# Designing a minibinder against an archaeal DUF1805 protein

The target is a DUF1805 domain-containing protein from Archaea.

Target sequence: MPKIVTETVEVETGYATGLSVQWADGQFVVIVSDNGVLACGAIDVEVMEEFDNVIAVAEGTPEKPLVMPEDLLNAKISRTTGKAEAMGIKPGMSGKEALEKMLKND

Starting binder sequence: SKQIKELKALAKKIKDPKVKKQYQNAVEATENLFGILGKVNEAAGPGEEDKLLPNNDDGYFSKKQAKMIINAFYNNLKRHLLRELAQ

Modelled complex:
């Protein structure tokens, strides 16, 4: 049975909603705003480009998977859609910095 | 929903029992997620697409945010399923 947790995420430029979905052999976690999504590596950026989305993807490791919204904030962005890049979100940036930029353009 | 029925049908086609179960578990989790997000859509009225609405947990979703999540996760999981079946 999956475990689904939502929570409010606050950063310096505003707030967003975090979502964690966990099941027996997987998980995905996102932080969603009206202007874009900060996601774990299970999200394929190339798919998201097709739907004209602002997506920034942070990567975990097998040893430290991204499970909760806080993990996304502390991780590094590895890939971005073109619209996320247009907001100034770049690989190497922390998830917190990326979210702050999404909310600033809100 | 039509999206969830499609995902279940794709997962059923996977031959390797371990991989099939992994994808079926992911589809089930997605189905539960879409149920929660669907309740947000029902609560939002016309012109309330940007309004943040409470959900069953401590977070808040707007109807716009719920739609973004649904589209992203459906299309992403479908791509992974199709990629798996092409192997």
């Amino acid at each position: 049975m999956p475990k689904i947790v939502t929570e409010t995420v606050e950063v310096e430029t505003g707030y967003a909603t975090g979502l964690s979905v966990q099941w027996a052999d997987g998980q995905f976690v996102v932080i969603v705003s009206d202007n874009g999504v900060l996601a774990c590596g299970a999200i394929d950026v190339e798919v998201m480009e097709e739907f004209d989305n602002v997506i920034a993807v942070a990567e975990g490791t097998p040893e430290k998977p991204l499970v909760m919204p806080e993990d996304l904030l502390n991780a590094k962005i590895s890939r971005t859609t073109g619209k996320a890049e247009a907001m100034g979100i770049k690989p190497g940036m922390s998830g917190k910095e990326a979210l702050e930029k999404m909310l600033k353009n809100d | 929903s039509k999206q969830i029925k499609e995902l279940k049908a794709l997962a059923k086609k996977i031959k390797d029992p371990k991989v099939k179960k992994q994808y079926q578990n992911a589809v089930e989790a997605t189905e539960n997620l879409f149920g929660i997000l669907g309740k947000v859509n029902e609560a939002a009225g016309p012109g309330e697409e940007d309004k943040l609405l409470p959900n069953n947990d401590d977070g808040y979703f707007s109807k716009k945010q719920a739609k973004m999540i649904i589209n992203a996760f459906y299309n992403n999981l479908k791509r992974h399923l199709l990629r798996e079946l092409a192997q």

All structures and binding outcomes described here are computed predictions, not measurements.

## Trial 1: G59Y

G59Y leaves predicted binding about the same, so the starting design remains the incumbent, the best design so far. Gly59, in the binder's second strand, hydrogen-bonds through its backbone to target Thr6. Tyrosine instead bonds to the backbone of target Ile4 and lies against Ile4 and Thr6, apparently an even exchange.

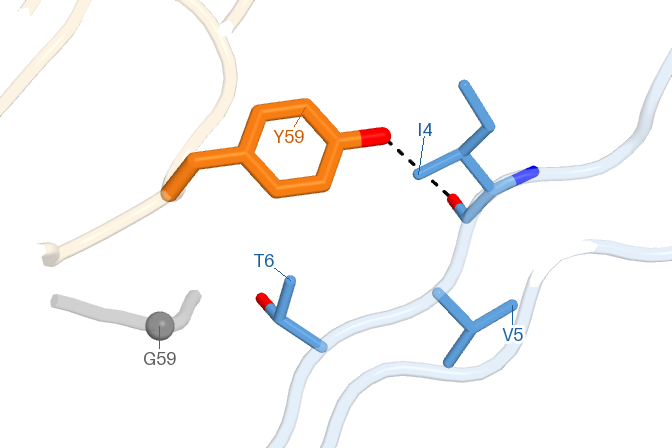
G59Y near target Ile4, Val5 and Thr6, with the old residue in gray, the new one in orange and the target's residues in blue. These views use one predicted model apiece and draw its polar contacts as dashes; the text goes by what most predictions agree on, which may be fewer bonds.

## Trial 2: F61Y+R79I

F61Y+R79I is predicted to impair binding and is dropped. In the incumbent, second-strand Phe61 rests on target Thr6, Thr17 and Leu19, while third-helix Arg79 touches target Val47 and forms a salt bridge with Glu50. The variant cannot be placed reliably on the target. Burying a hydroxyl or losing the charge pair could be costly, but neither change is isolated here.

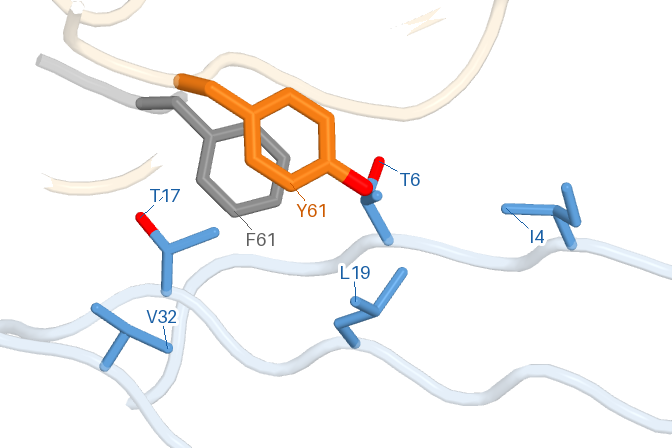
F61Y with target residues including Thr6, Thr17 and Leu19.

## Trial 3: N32H

N32H brings a large predicted gain and becomes the incumbent. Asn32, in the binder's second helix, touches only target Pro2, whereas histidine also reaches Met1 and Ile4. Its flat ring probably covers this mostly nonpolar start of the target chain better than a small amide can.

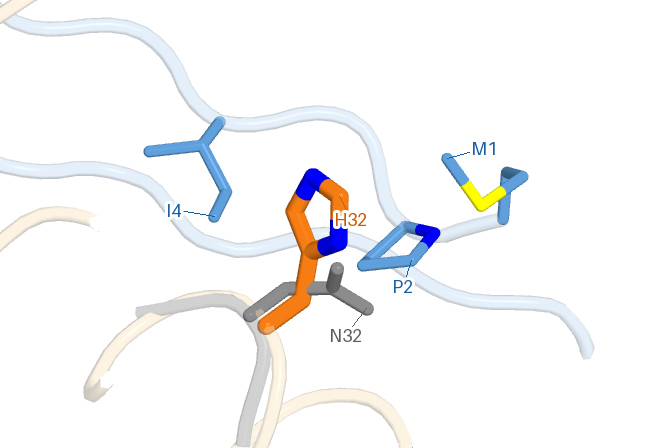
N32H beside target Met1, Pro2 and Ile4.

## Trial 4: D58Y

D58Y scores below the incumbent and is set aside. Asp58, in a binder loop, only grazes target Thr6 and Thr8. Tyrosine leans on target Ile4 and makes a backbone hydrogen bond to Thr6. These contacts do not explain the loss, a reminder that added contact need not mean better predicted binding.

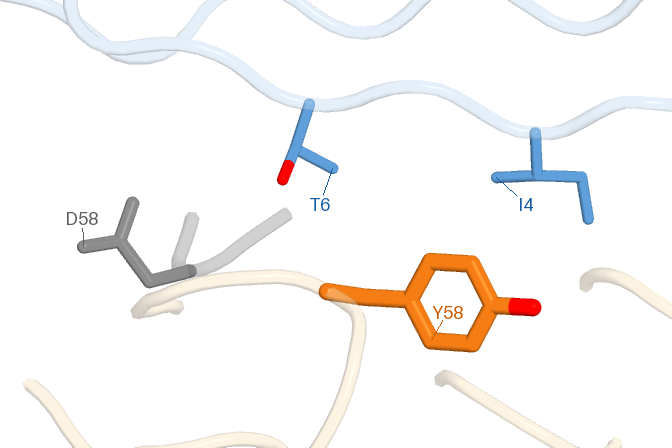
D58Y near target Ile4 and Thr6, with the old binder superimposed on the new pose.

## Trial 5: N56V

With N56V the design scores about level with the incumbent, which stays. Asn56, in the binder's first strand, just brushes target Val5. Valine sits against target Thr6 and bonds to it through the backbone. Branched side chains like valine's generally suit strands, but that brings no clear advantage here.

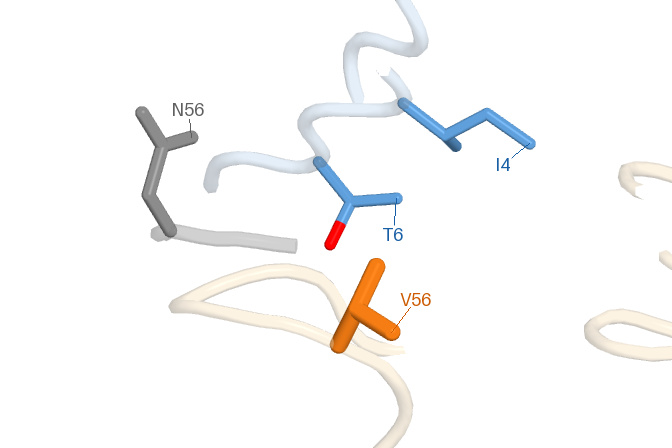
N56V near target Ile4 and Thr6, with the old binder overlaid.

## Trial 6: N55V

N55V is predicted to improve binding and is carried forward. First-strand Asn55 hydrogen-bonds to the backbone of target Ile4, whereas valine uses its own backbone to bond to Thr6. Binder Asn56 takes over the Ile4 bond, and binder Asp58 now pairs backbone to backbone with target Thr6 and Thr8. The gain plausibly comes from this whole segment aligning better along the target strand.

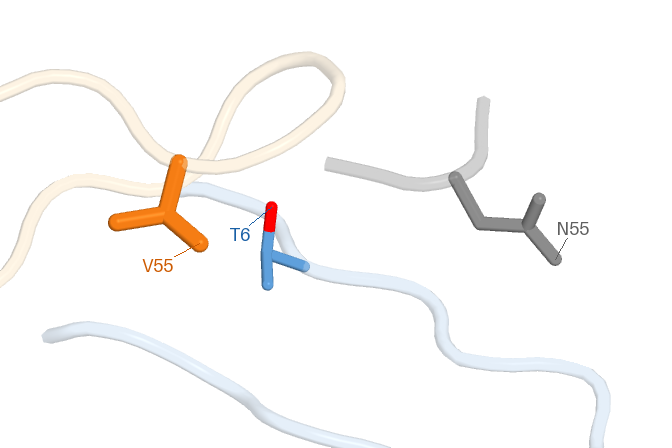
N55V beside target Thr6, with the old binder overlaid.

## Trial 7: N76Y

N76Y makes a poorer predicted binder and is not kept. Asn76, in the binder's third helix, hydrogen-bonds to the backbone of target Ala42 and Asp44 and touches Ile43. Tyrosine merely rests against Ala42. A short amide seems to match this loop's backbone groups in a way the long aromatic side chain cannot.

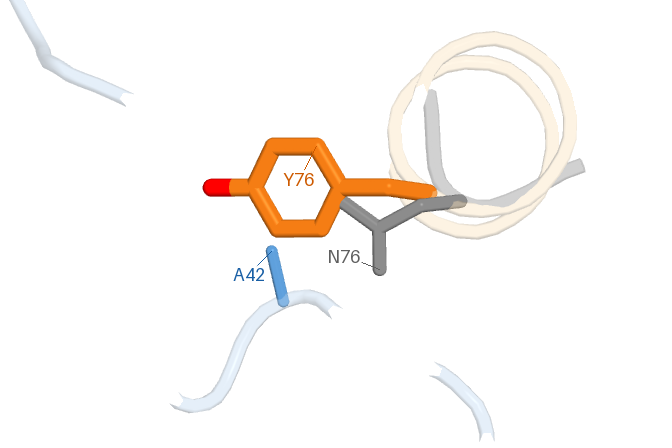
N76Y next to target Ala42, with the old binder overlaid.

## Trial 8: L33H

The modelled interface deteriorates with L33H, so leucine stays. From the second helix, binder Leu33 nestles among target Ile4, Leu19 and Val21. Histidine loses Leu19, as does binder Phe61. A polar ring is probably a poor match for this aliphatic patch, even though histidine helps at the preceding position.

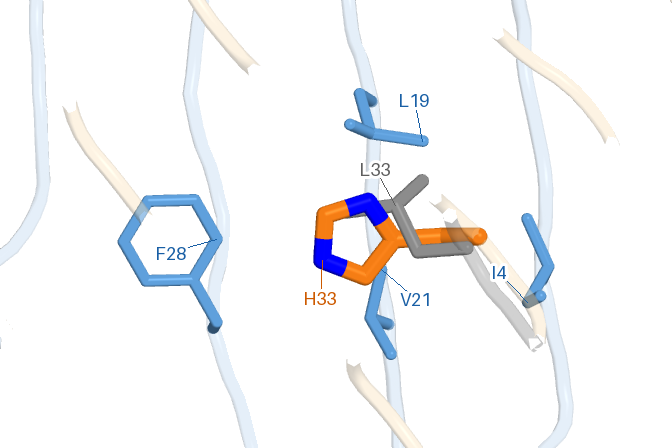
L33H among target Ile4, Leu19, Val21 and Phe28.

## Trial 9: N76L

N76L is a predicted loss, and the incumbent stands. Leucine contacts target Phe28 and Ala42 but cannot make asparagine's hydrogen bonds to the Ala42 and Asp44 backbone. Since leucine is close to asparagine in size, the missing bonds offer a better shared explanation than bulk for both substitutions here.

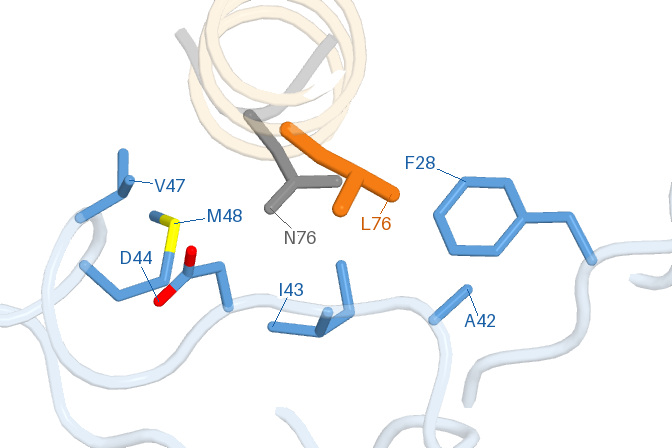
N76L with target residues including Phe28, Ala42, Ile43 and Asp44.

## Trial 10: F61L

F61L scores above the incumbent and replaces it. Binder Phe61 at this stage touches target Thr17, Leu19 and Val32. Leucine keeps Thr17 and Val32, while binder Ile69 picks up Leu19 and binder Asn56 gains a hydrogen bond to target Thr6. The smaller hydrophobic side chain may let its neighbours settle closer to the target.

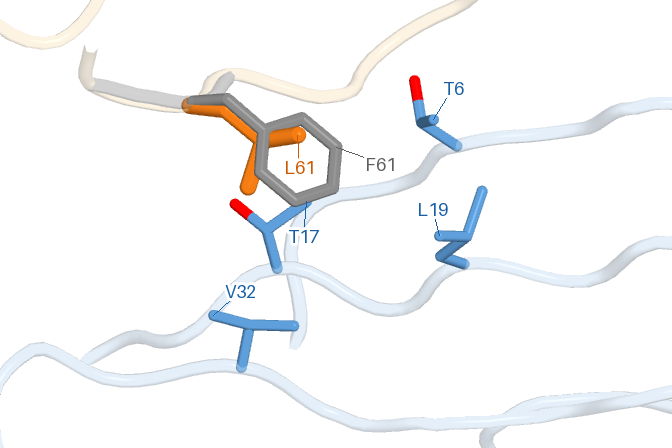
F61L near target Thr6, Thr17, Leu19 and Val32.

## Trial 11: V55R

V55R is predicted to impair binding severely and is discarded. Like the valine before it, arginine lies against target Thr6. However, binder Asn56 loses hydrogen bonds to target Ile4 and Thr6, and binder Ile36 loses contact with Ile4. The long, charged side chain appears to disturb how the surrounding segment sits.

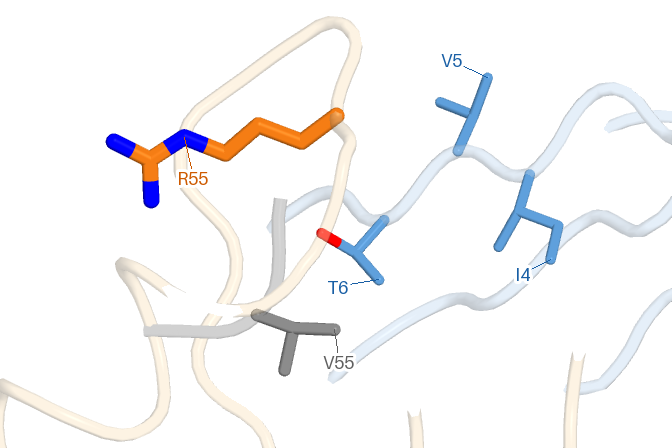
V55R along target Ile4, Val5 and Thr6, with the old binder overlaid.

## Trial 12: D58L

D58L gives a poorer predicted binder, so aspartate is retained. The backbone of binder Asp58 pairs with target Thr6 and Thr8, but leucine only skims Thr6, Glu7 and Thr8. Aspartate is common in turns and may support a loop shape that neither leucine nor tyrosine favors.

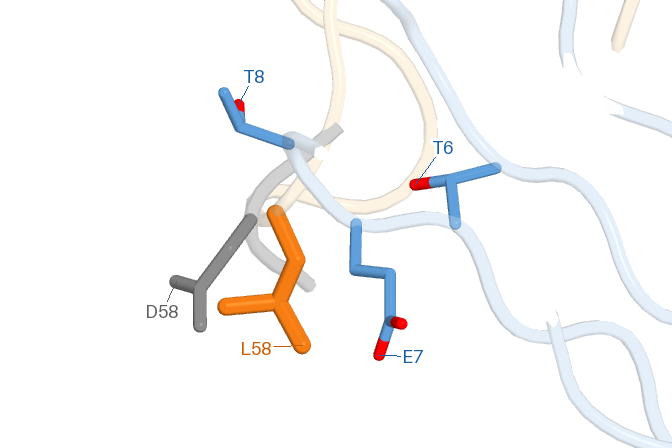
D58L beside target Thr6, Glu7 and Thr8.

## Trial 13: L61R

L61R scores far below the incumbent and is dropped. Binder Leu61 fits against target Thr17 and Val32, while the arginine variant has no dependable modelled placement from which to read contacts. A likely cause is the cost of pushing a charge into a largely nonpolar site.

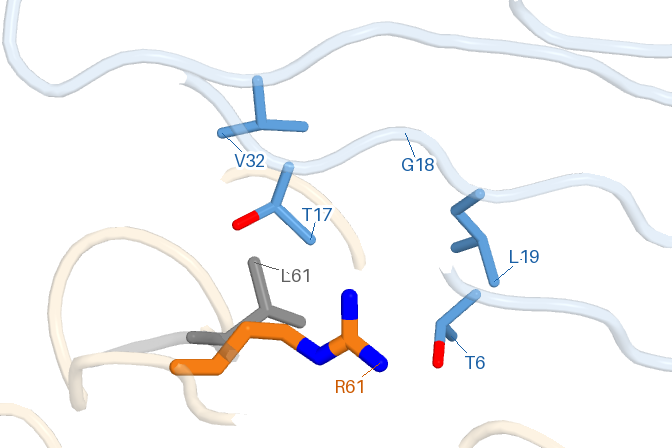
L61R with target residues including Thr17, Leu19 and Val32.

## Trial 14: N25D

N25D makes little difference to predicted binding and is not adopted. Binder Asn25, in the second helix, touches and hydrogen-bonds to target Asp25. The new aspartate stays in contact but loses the bond and brings like charges together. The contacts do not explain why this is tolerated.

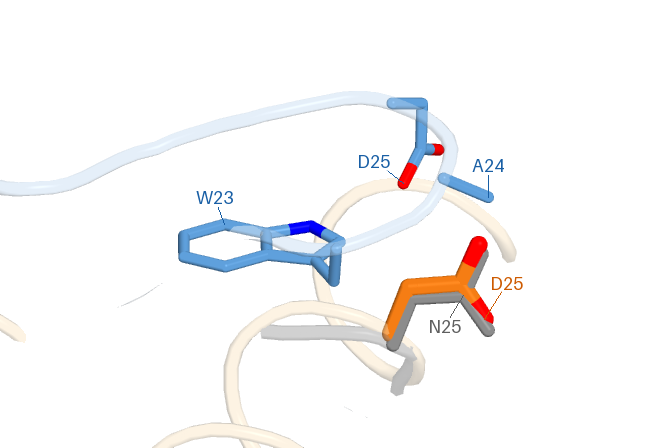
N25D facing target Trp23, Ala24 and Asp25.

## Trial 15: G59E

G59E produces a large predicted loss, and glycine stays. Binder Gly59 now pairs backbone to backbone with target Thr6. Glutamate gives up that pairing, instead lying along Thr6, Glu7 and Thr8 and hydrogen-bonding to Thr8. Binder Asp58 also loses its pairing with Thr6, and Asn56 its bond to target Ile4. Tyrosine is tolerated in the starting design, so the problem may be disruption of the since-formed pairing more than a strict need for glycine.

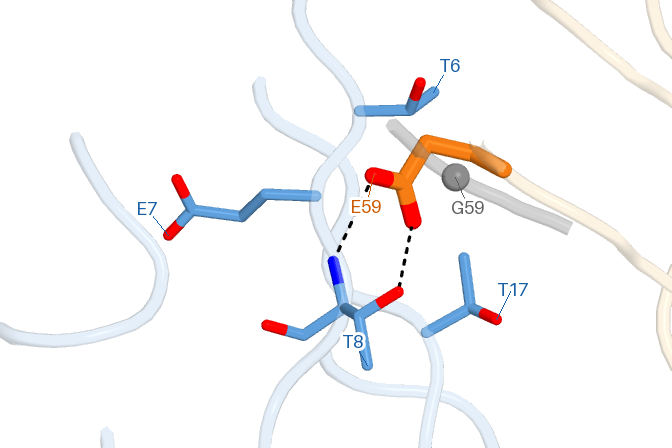
G59E near target Thr6, Glu7, Thr8 and Thr17.

## Trial 16: N56V+F73V

The modelled interface improves with N56V+F73V, and both changes are kept. Binder Val56 trades asparagine's side-chain hydrogen bonds for packing against target Val5 and Thr6, retaining a backbone bond to Thr6. In the third helix, Phe73 touches target Phe28, Val30 and Ile43, whereas valine reaches only Phe28. N56V alone is neutral in trial 5, but on a different incumbent, so neither change can take the credit.

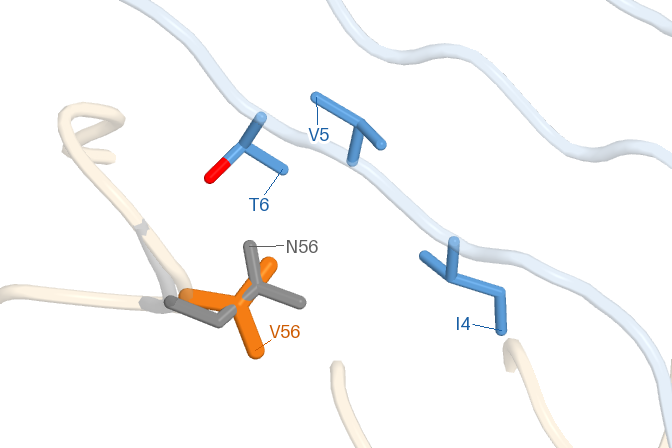
N56V alongside target Ile4, Val5 and Thr6.

## Trial 17: A72I

A72I yields a better predicted binder and becomes the incumbent. Ala72, in the binder's third helix, reaches only target Met48. Isoleucine extends to target Val37, Ile43 and Ile55 as well, and binder Leu33 gains contact with target Ile4 and Phe28. The larger side chain probably fills a hydrophobic hollow that alanine leaves mostly empty.

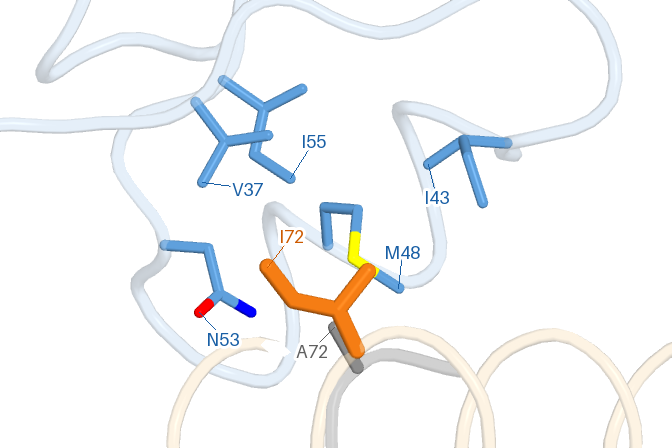
A72I among target Val37, Ile43, Met48, Asn53 and Ile55.

## Trial 18: R83H

R83H scores on a par with the incumbent, so arginine remains. Binder Arg83, late in the third helix, forms a salt bridge with target Asp44, while histidine makes no lasting contact with the target. The bridge seems to contribute little, as is common for charge pairs exposed to water.

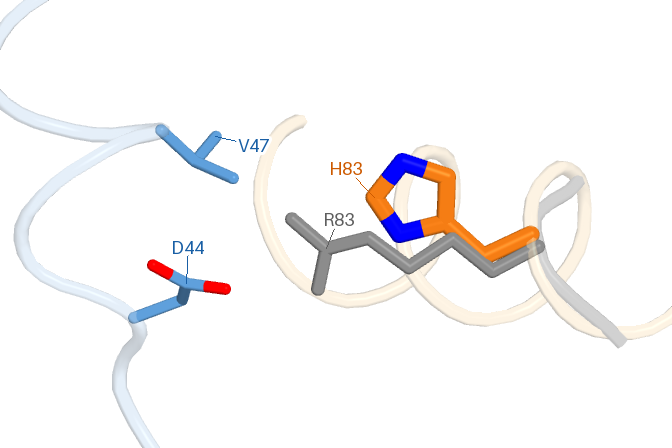
R83H near target Asp44 and Val47.

## The final design

The best design carries N32H+N55V+N56V+F61L+A72I+F73V. It is a far better predicted binder than the start, and its interface is modelled with confidence.

Final binder sequence: SKQIKELKALAKKIKDPKVKKQYQNAVEATEHLFGILGKVNEAAGPGEEDKLLPVVDDGYLSKKQAKMIINIVYNNLKRHLLRELAQ

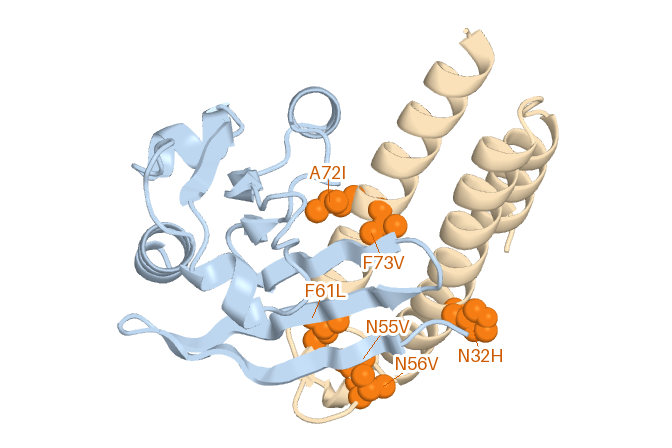
The whole final complex, with the target in pale blue, the binder in pale orange and side chains that differ from the start as orange spheres.

## What this target wants from a binder

The predictions favor a hydrophobic centre with well-sized side chains. Binder Leu33 covers target Ile4, Leu19, Val21 and Phe28, binder Leu61 meets Thr17 and Val32, and binder Ile72 reaches Val37, Ile43, Met48 and Ile55. Bigger is not always better, since position 72 gains by growing and position 61 by shrinking. Nearby, a histidine ring at binder position 32 suits target Met1 and Pro2.

They also favor hydrogen bonds to the target's backbone. Binder Asp58 and Gly59 pair with the target strand around Thr6 and Thr8, beside valines at 55 and 56, although Val56 shows a gain only in company with Val73. Binder position 76 prefers asparagine, whose amide bonds to the target loop at Ala42 and Asp44.

The changes to avoid, by these predictions, are a polar ring at binder position 33, arginine at 55 or 61, glutamate at 59, and leucine or tyrosine at 58 or 76. The hydrogen bond from binder Asn25 and the salt bridge from Arg83 appear dispensable.